The target is a spore coat protein from Eubacteriales.

Target sequence: MFKLYQEDMLSFYFNRSLGLEEVLMKKYDFFKKMIKDPILEDMINDFKKNSKEHIKELNDKMKRLGIQ

Starting nanobody, numbered sequentially along the chain: QVQLQESGGGLVQPGGSLRLSCAASGLTVSDYAMGWFRQAPGKEREFVAMISSSVDLTDYADSVKGRFTISRDNGKNTVYLQMDSLKPEDTAVYYCAAQRGLRRAWFFAANYDSWGQGTQVTVSS

A model of the two together, with the target as the first chain:
């Protein structure tokens, strides 16, 4: 009972974090279309790379913990 | 109404290649995390590969890395699984699946809302 409740809470927070990272990726793509400065474009690409790494880490953690 | 229809399965010798297709209607593949799963007789359905346009990611099960490639053609609203260097242990029914956006971890079949009927892949010497 208590362990199952903890897994449900972790599932909620981890899946919400995946959703937030997806929103952030969409914002980077939108903002990138408006940028004309190559330095700023490179900075946005770095932010996207970091976000993708976070997404992979969240998914891998949930897999290791068996949390859906 | 969402429909996913797999095709391209068949009988192939070890070391051979097949390309599976998943044609979608009722959804736009670029708005979904699209996955391939497989189920061998007597086993649970297992994750094979995923592609998501919204986060620009692909991922693969360790057992297929380097041999399988997932891709998509948005113009045809279709996802593909190119399977090379096939082994007898790849024998299974392969299913295409979809979850809207990337809202849940993609390794778990329970997190996908839409499924195809499956296509049989048999690798036999």
């Amino acid at each position: 009972m208590f362990k199952l409740y903890q897994e449900d809470m972790l599932s909620f927070y981890f899946n919400r974090s995946l959703g937030l990272e997806e929103v952030l990726m969409k914002k980077y793509d939108f903002f990138k279309k408006m940028i004309k400065d190559p330095i700023l474009e490179d900075m946005i690409n770095d932010f996207k790379k970091n976000s993708k790494e976070h997404i992979k880490e969240l998914n891998d953690k949930m897999k290791r913990l068996g949390i859906q | 109404q969402v429909q996913l229809q797999e095709s391209g399965g068949g009988l192939v010798q070890p070391g051979g290649s097949l390309r599976l297709s998943c044609a979608a209607s009722g959804l736009t593949v670029s708005d979904y995390a699209m996955g391939w799963f497989r189920q061998a007789p007597g086993k649970e359905r297992e994750f094979v590969a995923m592609i998501s346009s919204s986060v620009d990611l692909t991922d693969y099960a360790d057992s297929v890395k380097g041999r399988f490639t997932i891709s998509r053609d948005n113009g045809k609203n279709t996802v593909y699984l190119q399977m090379d260097s096939l082994k007898p242990e790849d024998t299974a029914v392969y299913y295409c699946a979809a979850q809207r956006g990337l809202r849940r971890a993609w390794f778990f079949a329970a997190n996908y809302d839409s499924w195809g009927q499956g296509t049989q892949v048999t690798v036999s010497s």

All structures and outcomes here are computed, not measured.

The first variant changes G to T at position 101 in the binder's CDR3, where the glycine only grazes target E22. Predicted affinity falls far below that of the parent, the best design so far. No reliable pose emerges; the loop may need glycine's small size or flexibility.

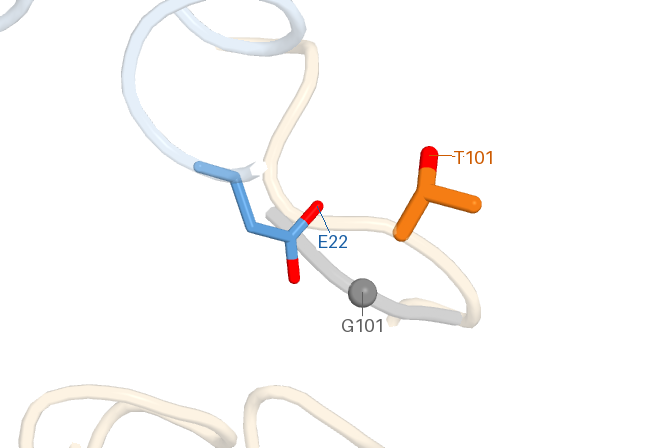
G to T at position 101, overlaid on the parent's pose near target E22, with the old residue gray, the new orange and the target blue. Only one of the repeated predictions is pictured each time, with dashes for its possible hydrogen bonds; the discussion ignores those that don't recur across predictions.

Next comes L to F at position 57 in CDR2, where leucine rests against target K52, I55 and K56. The computed result is a loss in binding relative to the parent. The complex is uncertain, but a rigid ring may fit this helical surface poorly.

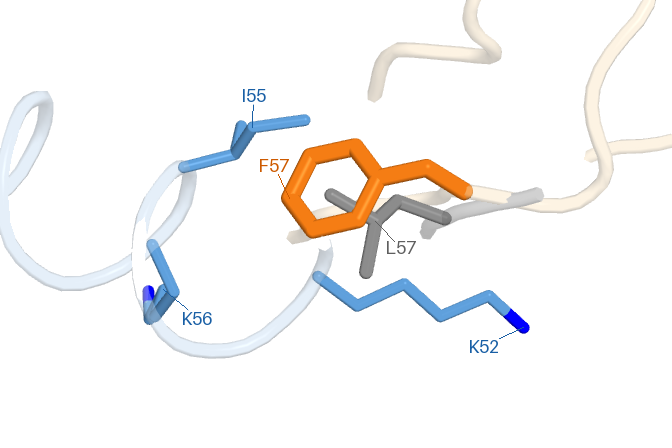
L to F at position 57, with target K52, I55 and K56.

One variant combines S to D at position 54, G to R at 101 and N to I at 111. Binder S54 hydrogen-bonds to target E22, while G101 and N111 brush target E22 and Q68, respectively. After these substitutions, a large loss in affinity is expected. The new contacts are unresolved, though repulsion between aspartate and target E22 could contribute.

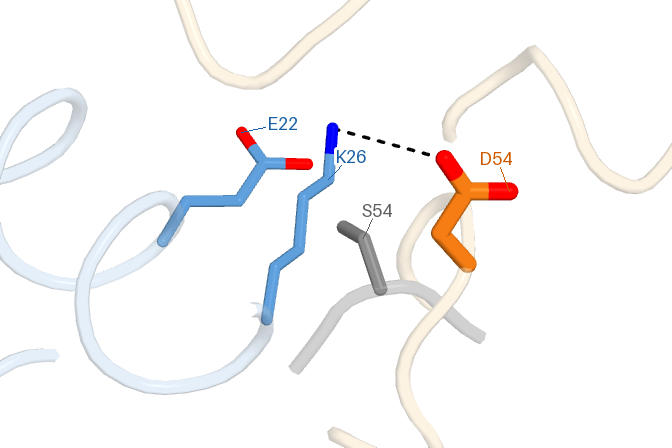
S to D at position 54, with target E22 and K26.

S to G at position 54 alone replaces the serine bonded to target E22. It appears detrimental to predicted binding. No dependable pose results, plausibly because glycine has no hydroxyl to offer the carboxylate.

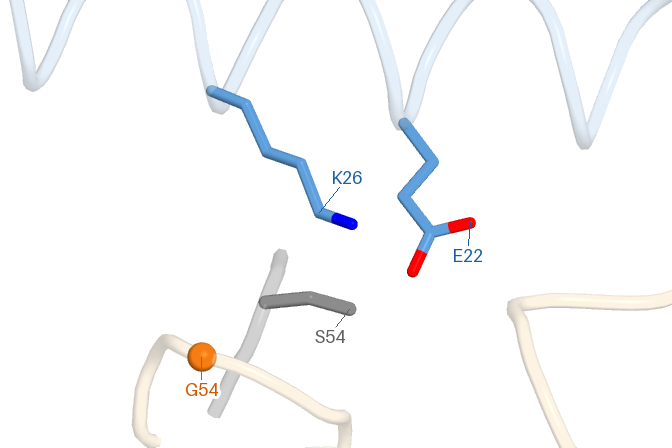
S to G at position 54, on the parent's pose near target E22 and K26.

L to N at position 57 comes with L to M at 102 and A to L at 105. Binder L57 lies against target K52, I55 and K56, L102 makes a backbone hydrogen bond with target E22, and A105 makes one with target N15 while touching target M62. Modeling suggests that the binder loses much of its affinity. Its placement is uncertain, and the substitutions' effects cannot be separated here.

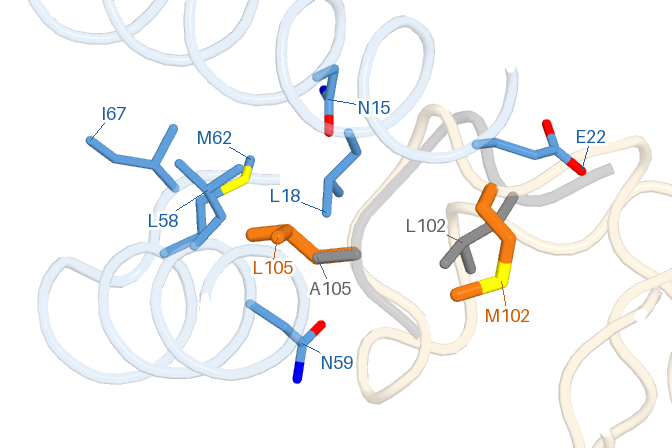
A to L at position 105 and L to M at 102, on the parent's pose near target N15, E22 and M62.

Another variant makes L to Y at position 57, D to W at 59 and R to Y at 104. The leucine contacts target K52, I55 and K56, the aspartate sits near like-charged target D60, and the arginine leans on target N15. Placed in the parent, the set shifts predicted binding sharply downward. No clear pose forms; the added rings may crowd the interface.

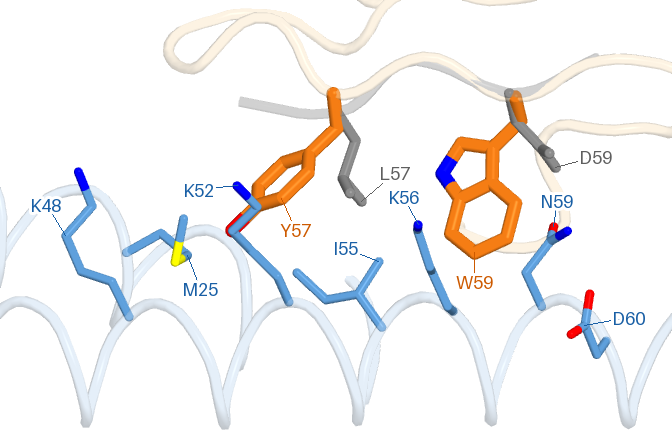
L to Y at position 57 and D to W at 59, on the parent's pose near target K52, I55, K56 and D60.

S to R at position 54 joins G to K at 101 and R to K at 104. Binder S54 bonds to target E22, G101 skims it, and R104 touches target N15. Predicted affinity declines from the parent. The geometry is unresolved, but adding positive charge near target E22 seems insufficient.

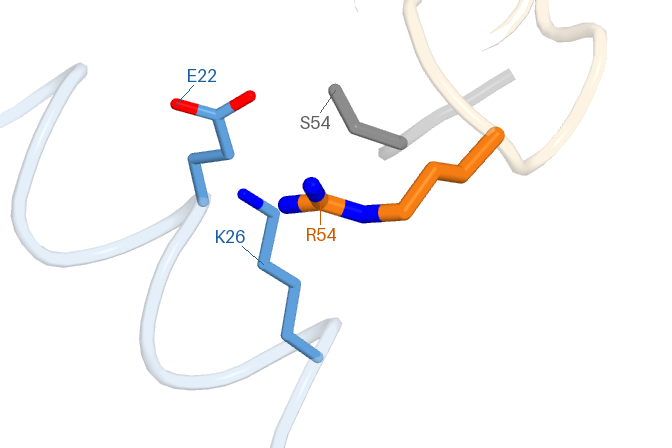
S to R at position 54, on the parent's pose near target E22 and K26.

F to S at position 108 replaces a CDR3 ring lying across target M62, K63, G66, I67 and Q68. The computed result is a gain in binding, and this variant becomes the parent. Binder S108 touches and hydrogen-bonds to target Q68, while binder F107 gains contact with Q68 and a backbone hydrogen bond to target N59. A small polar residue may suit the target's terminal loop and let the neighboring ring resettle.

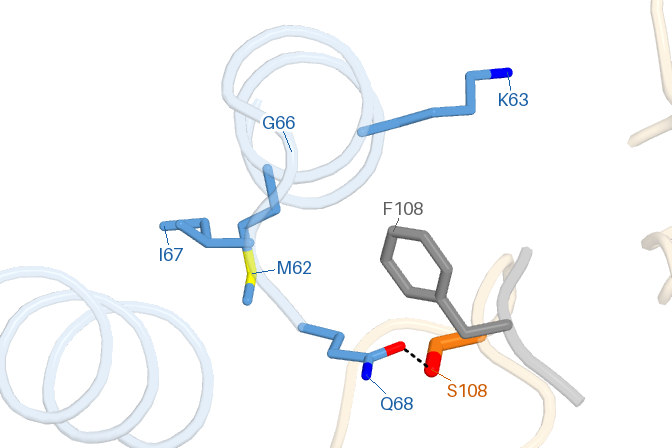
F to S at position 108, with target M62, K63, G66, I67 and Q68.

L to H at position 102 alters a residue that now touches target L18 and keeps its backbone bond with target E22. After this substitution, affinity is expected to drop steeply. The binder cannot be placed reliably; a polar ring may be a poor partner for that target leucine.

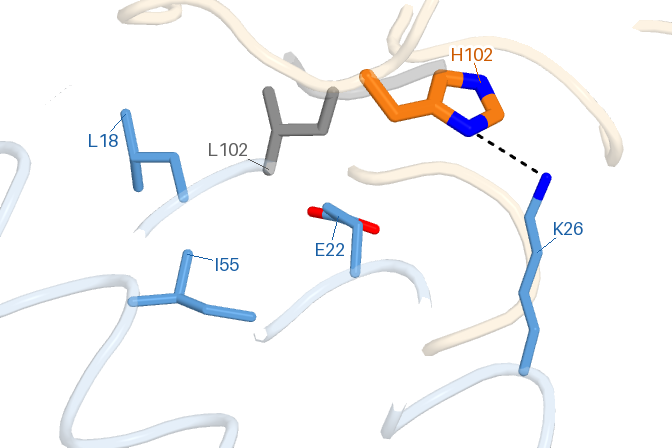
L to H at position 102, with target L18, E22, K26 and I55.

V to H at position 55 replaces a CDR2 valine nestled among target E22, M25 and I55. It appears highly detrimental to modeled binding. No trustworthy pose emerges, perhaps because histidine is too large and polar for this partly hydrophobic patch.

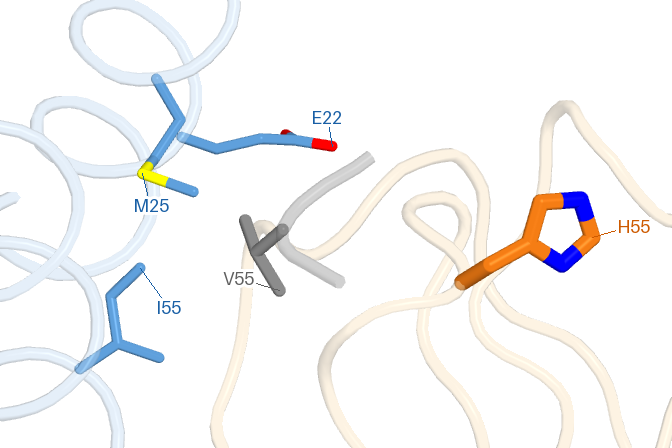
V to H at position 55, on the parent's pose near target E22, M25 and I55.

A to L at position 105 now comes alone. The alanine touches target M62 and has a backbone bond with target N15. Modeling suggests a large loss of affinity. The contacts are undetermined, but a backbone this close to the target probably leaves little room beyond a methyl group.

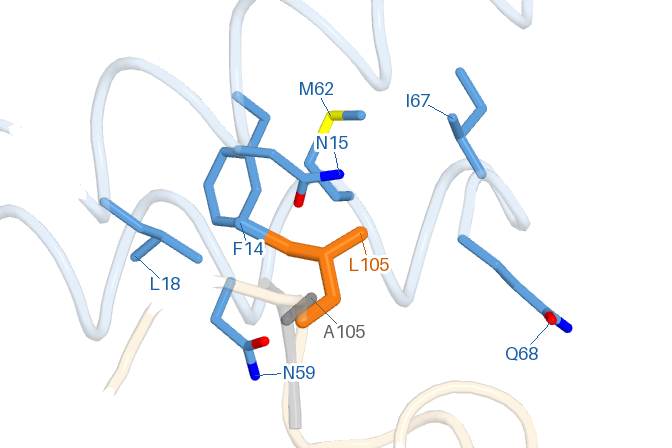
A to L at position 105, with target N15, L18, N59 and M62.

L to Y at position 57 also comes alone, in a parent whose leucine only brushes target K52, I55 and K56. It shifts predicted binding very unfavorably. The pose is again unsettled, and together with the phenylalanine result this suggests that aromatic bulk fits badly here.

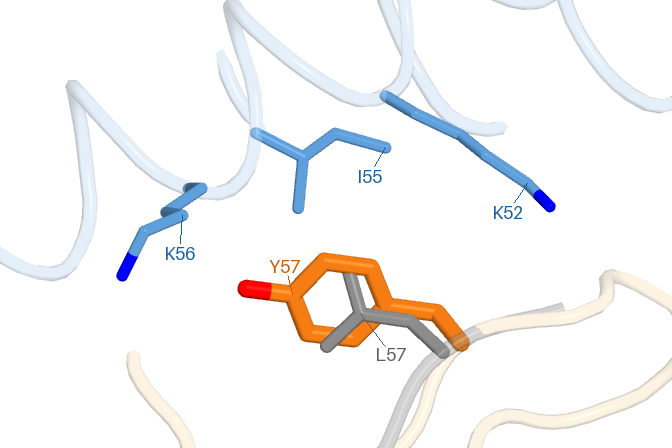
L to Y at position 57, with target K52, I55 and K56.

A CDR3 variant combines Q to R at position 99, R to I at 103 and F to Y at 107. Binder Q99 has no lasting target contact, and R103 grazes target N15, L18, G19 and E22. Binder F107 lies on target M62, K63 and Q68, with a backbone bond to target N59. Predicted affinity improves, and all three substitutions enter the parent.

Binder I103 settles against target L18 and E22 and makes a backbone bond with the latter. Binder Y107 hydrogen-bonds to the target backbone at M62 and I67, while R99 still has no steady contact. Hydrophobic packing and the new hydroxyl may both help, outweighing a lost salt bridge between binder D59 and target K56, but this variant does not separate them.

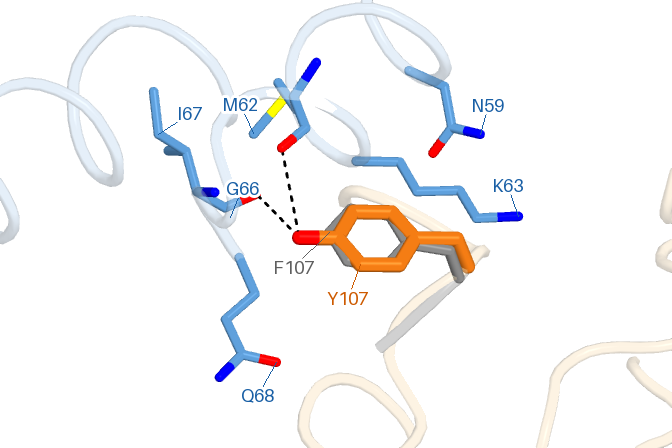
F to Y at position 107, with target N59, M62, K63 and I67.

I to H at position 103 replaces the isoleucine seated on target L18 and E22. The computed result is a large loss in binding. Histidine only skims target N15, L18 and G19, and the backbone bond with E22 disappears. An aliphatic side chain probably holds this part of the loop against the helix.

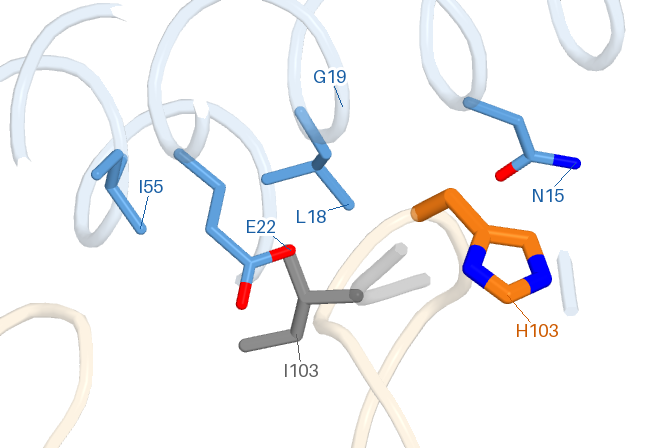
I to H at position 103, with target N15, L18, G19 and E22.

V to I at position 55 comes with L to Q at 57 and D to E at 59. Here the valine contacts target M25 and K26, the leucine target I55 and K56, and the aspartate target K56, close to D60. After these substitutions, much weaker binding is expected. With no credible pose, contacts cannot explain the loss.

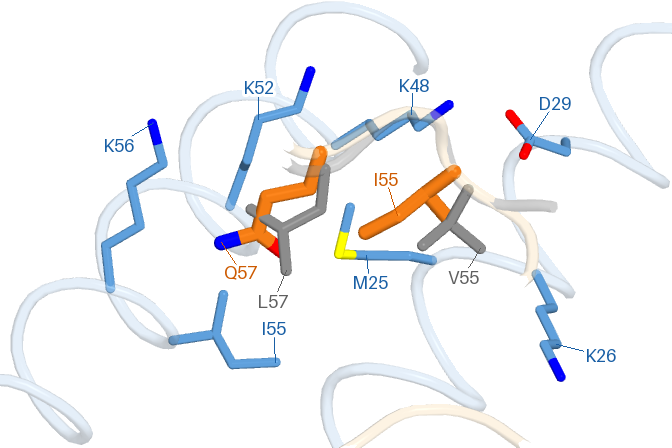
V to I at position 55 and L to Q at 57, on the parent's pose near target M25, K26, I55 and K56.

D to E at position 59 alone lengthens the acidic side chain resting on target K56. It appears detrimental to predicted binding. Glutamate hardly engages K56, and binder L57 and T58 lose their contacts with that lysine too. Since the charge is unchanged, the extra length is the likely cause.

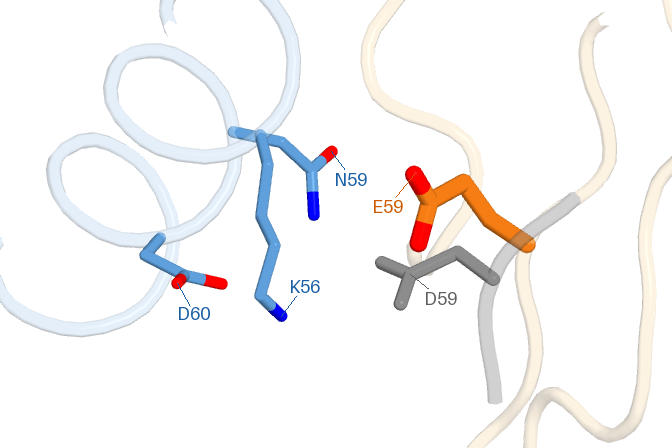
D to E at position 59, with target K56, N59 and D60.

W to Y at position 106 replaces a tryptophan that spans target I55, K56 and N59 and has a backbone bond with N59. Modeling suggests that the binder gains affinity, and the variant becomes the parent. Tyrosine keeps only the interactions with target N59, which binder Y107 now also presses against. The smaller ring may let the loop seat better.

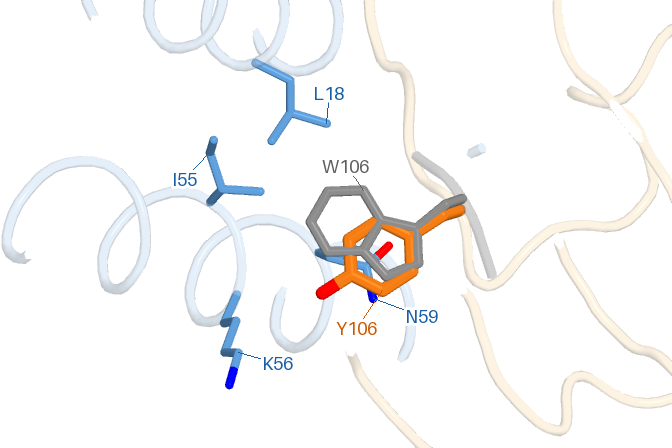
W to Y at position 106, with target L18, I55, K56 and N59.

S to W at position 54 exchanges the serine still hydrogen-bonded to target E22. Placed in the parent, it shifts predicted binding strongly for the worse. Tryptophan lies against target E22 and K26 without that bond. CDR3 gains hydrogen bonds but gives up packing against target N15, L18 and G19, suggesting that the bulk displaces the binder.

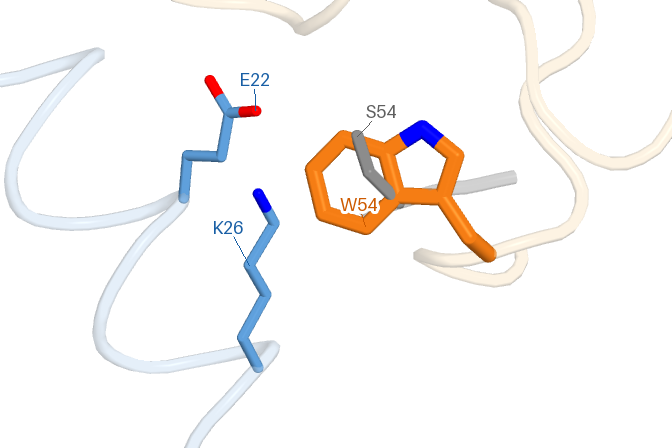
S to W at position 54, with target E22 and K26.

The best design carries Q to R at position 99, R to I at 103, W to Y at 106, F to Y at 107 and F to S at 108. It is predicted to bind far better than the start, with a confidently modeled interface.

Final sequence: QVQLQESGGGLVQPGGSLRLSCAASGLTVSDYAMGWFRQAPGKEREFVAMISSSVDLTDYADSVKGRFTISRDNGKNTVYLQMDSLKPEDTAVYYCAARRGLIRAYYSAANYDSWGQGTQVTVSS

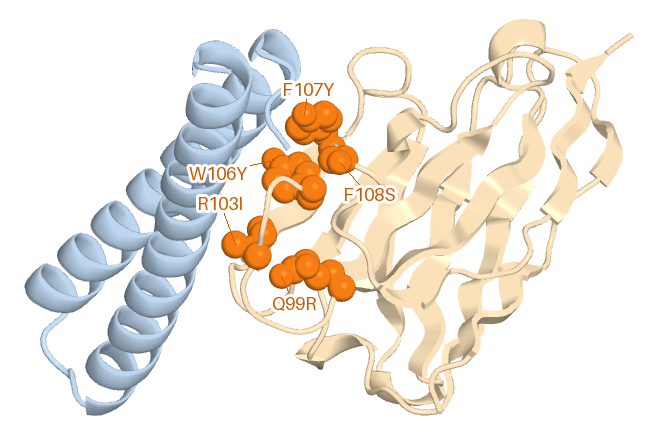
The final complex, with the target pale blue, the binder pale orange and the substituted side chains as orange spheres.

Against this target, the predictions favor an interface carried by CDR2 and CDR3. In CDR2, they favor a small hydroxyl at 54 for target E22, valine at 55 against target M25 and I55, and leucine at 57 and a short aspartate at 59 beside target K56. Binder D56 forms a salt bridge with target K52, though it is never varied.

In CDR3, they favor glycine at 101, aliphatic residues at 102 and 103 along the target helix from L18 to V23, and alanine at 105 between target N15 and M62. Tyrosine suits 106 at target N59, and serine suits 108 at target Q68. Tyrosine at 107 reaches the backbone of target I67, although its own benefit is not isolated.

The predictions disfavor aromatics at 54 and 57, glycine at 54, histidine at 55, 102 and 103, and larger side chains at 59, 101 and 105. At 106 and 108, a smaller, well-placed residue fares better than one that touches more of the target.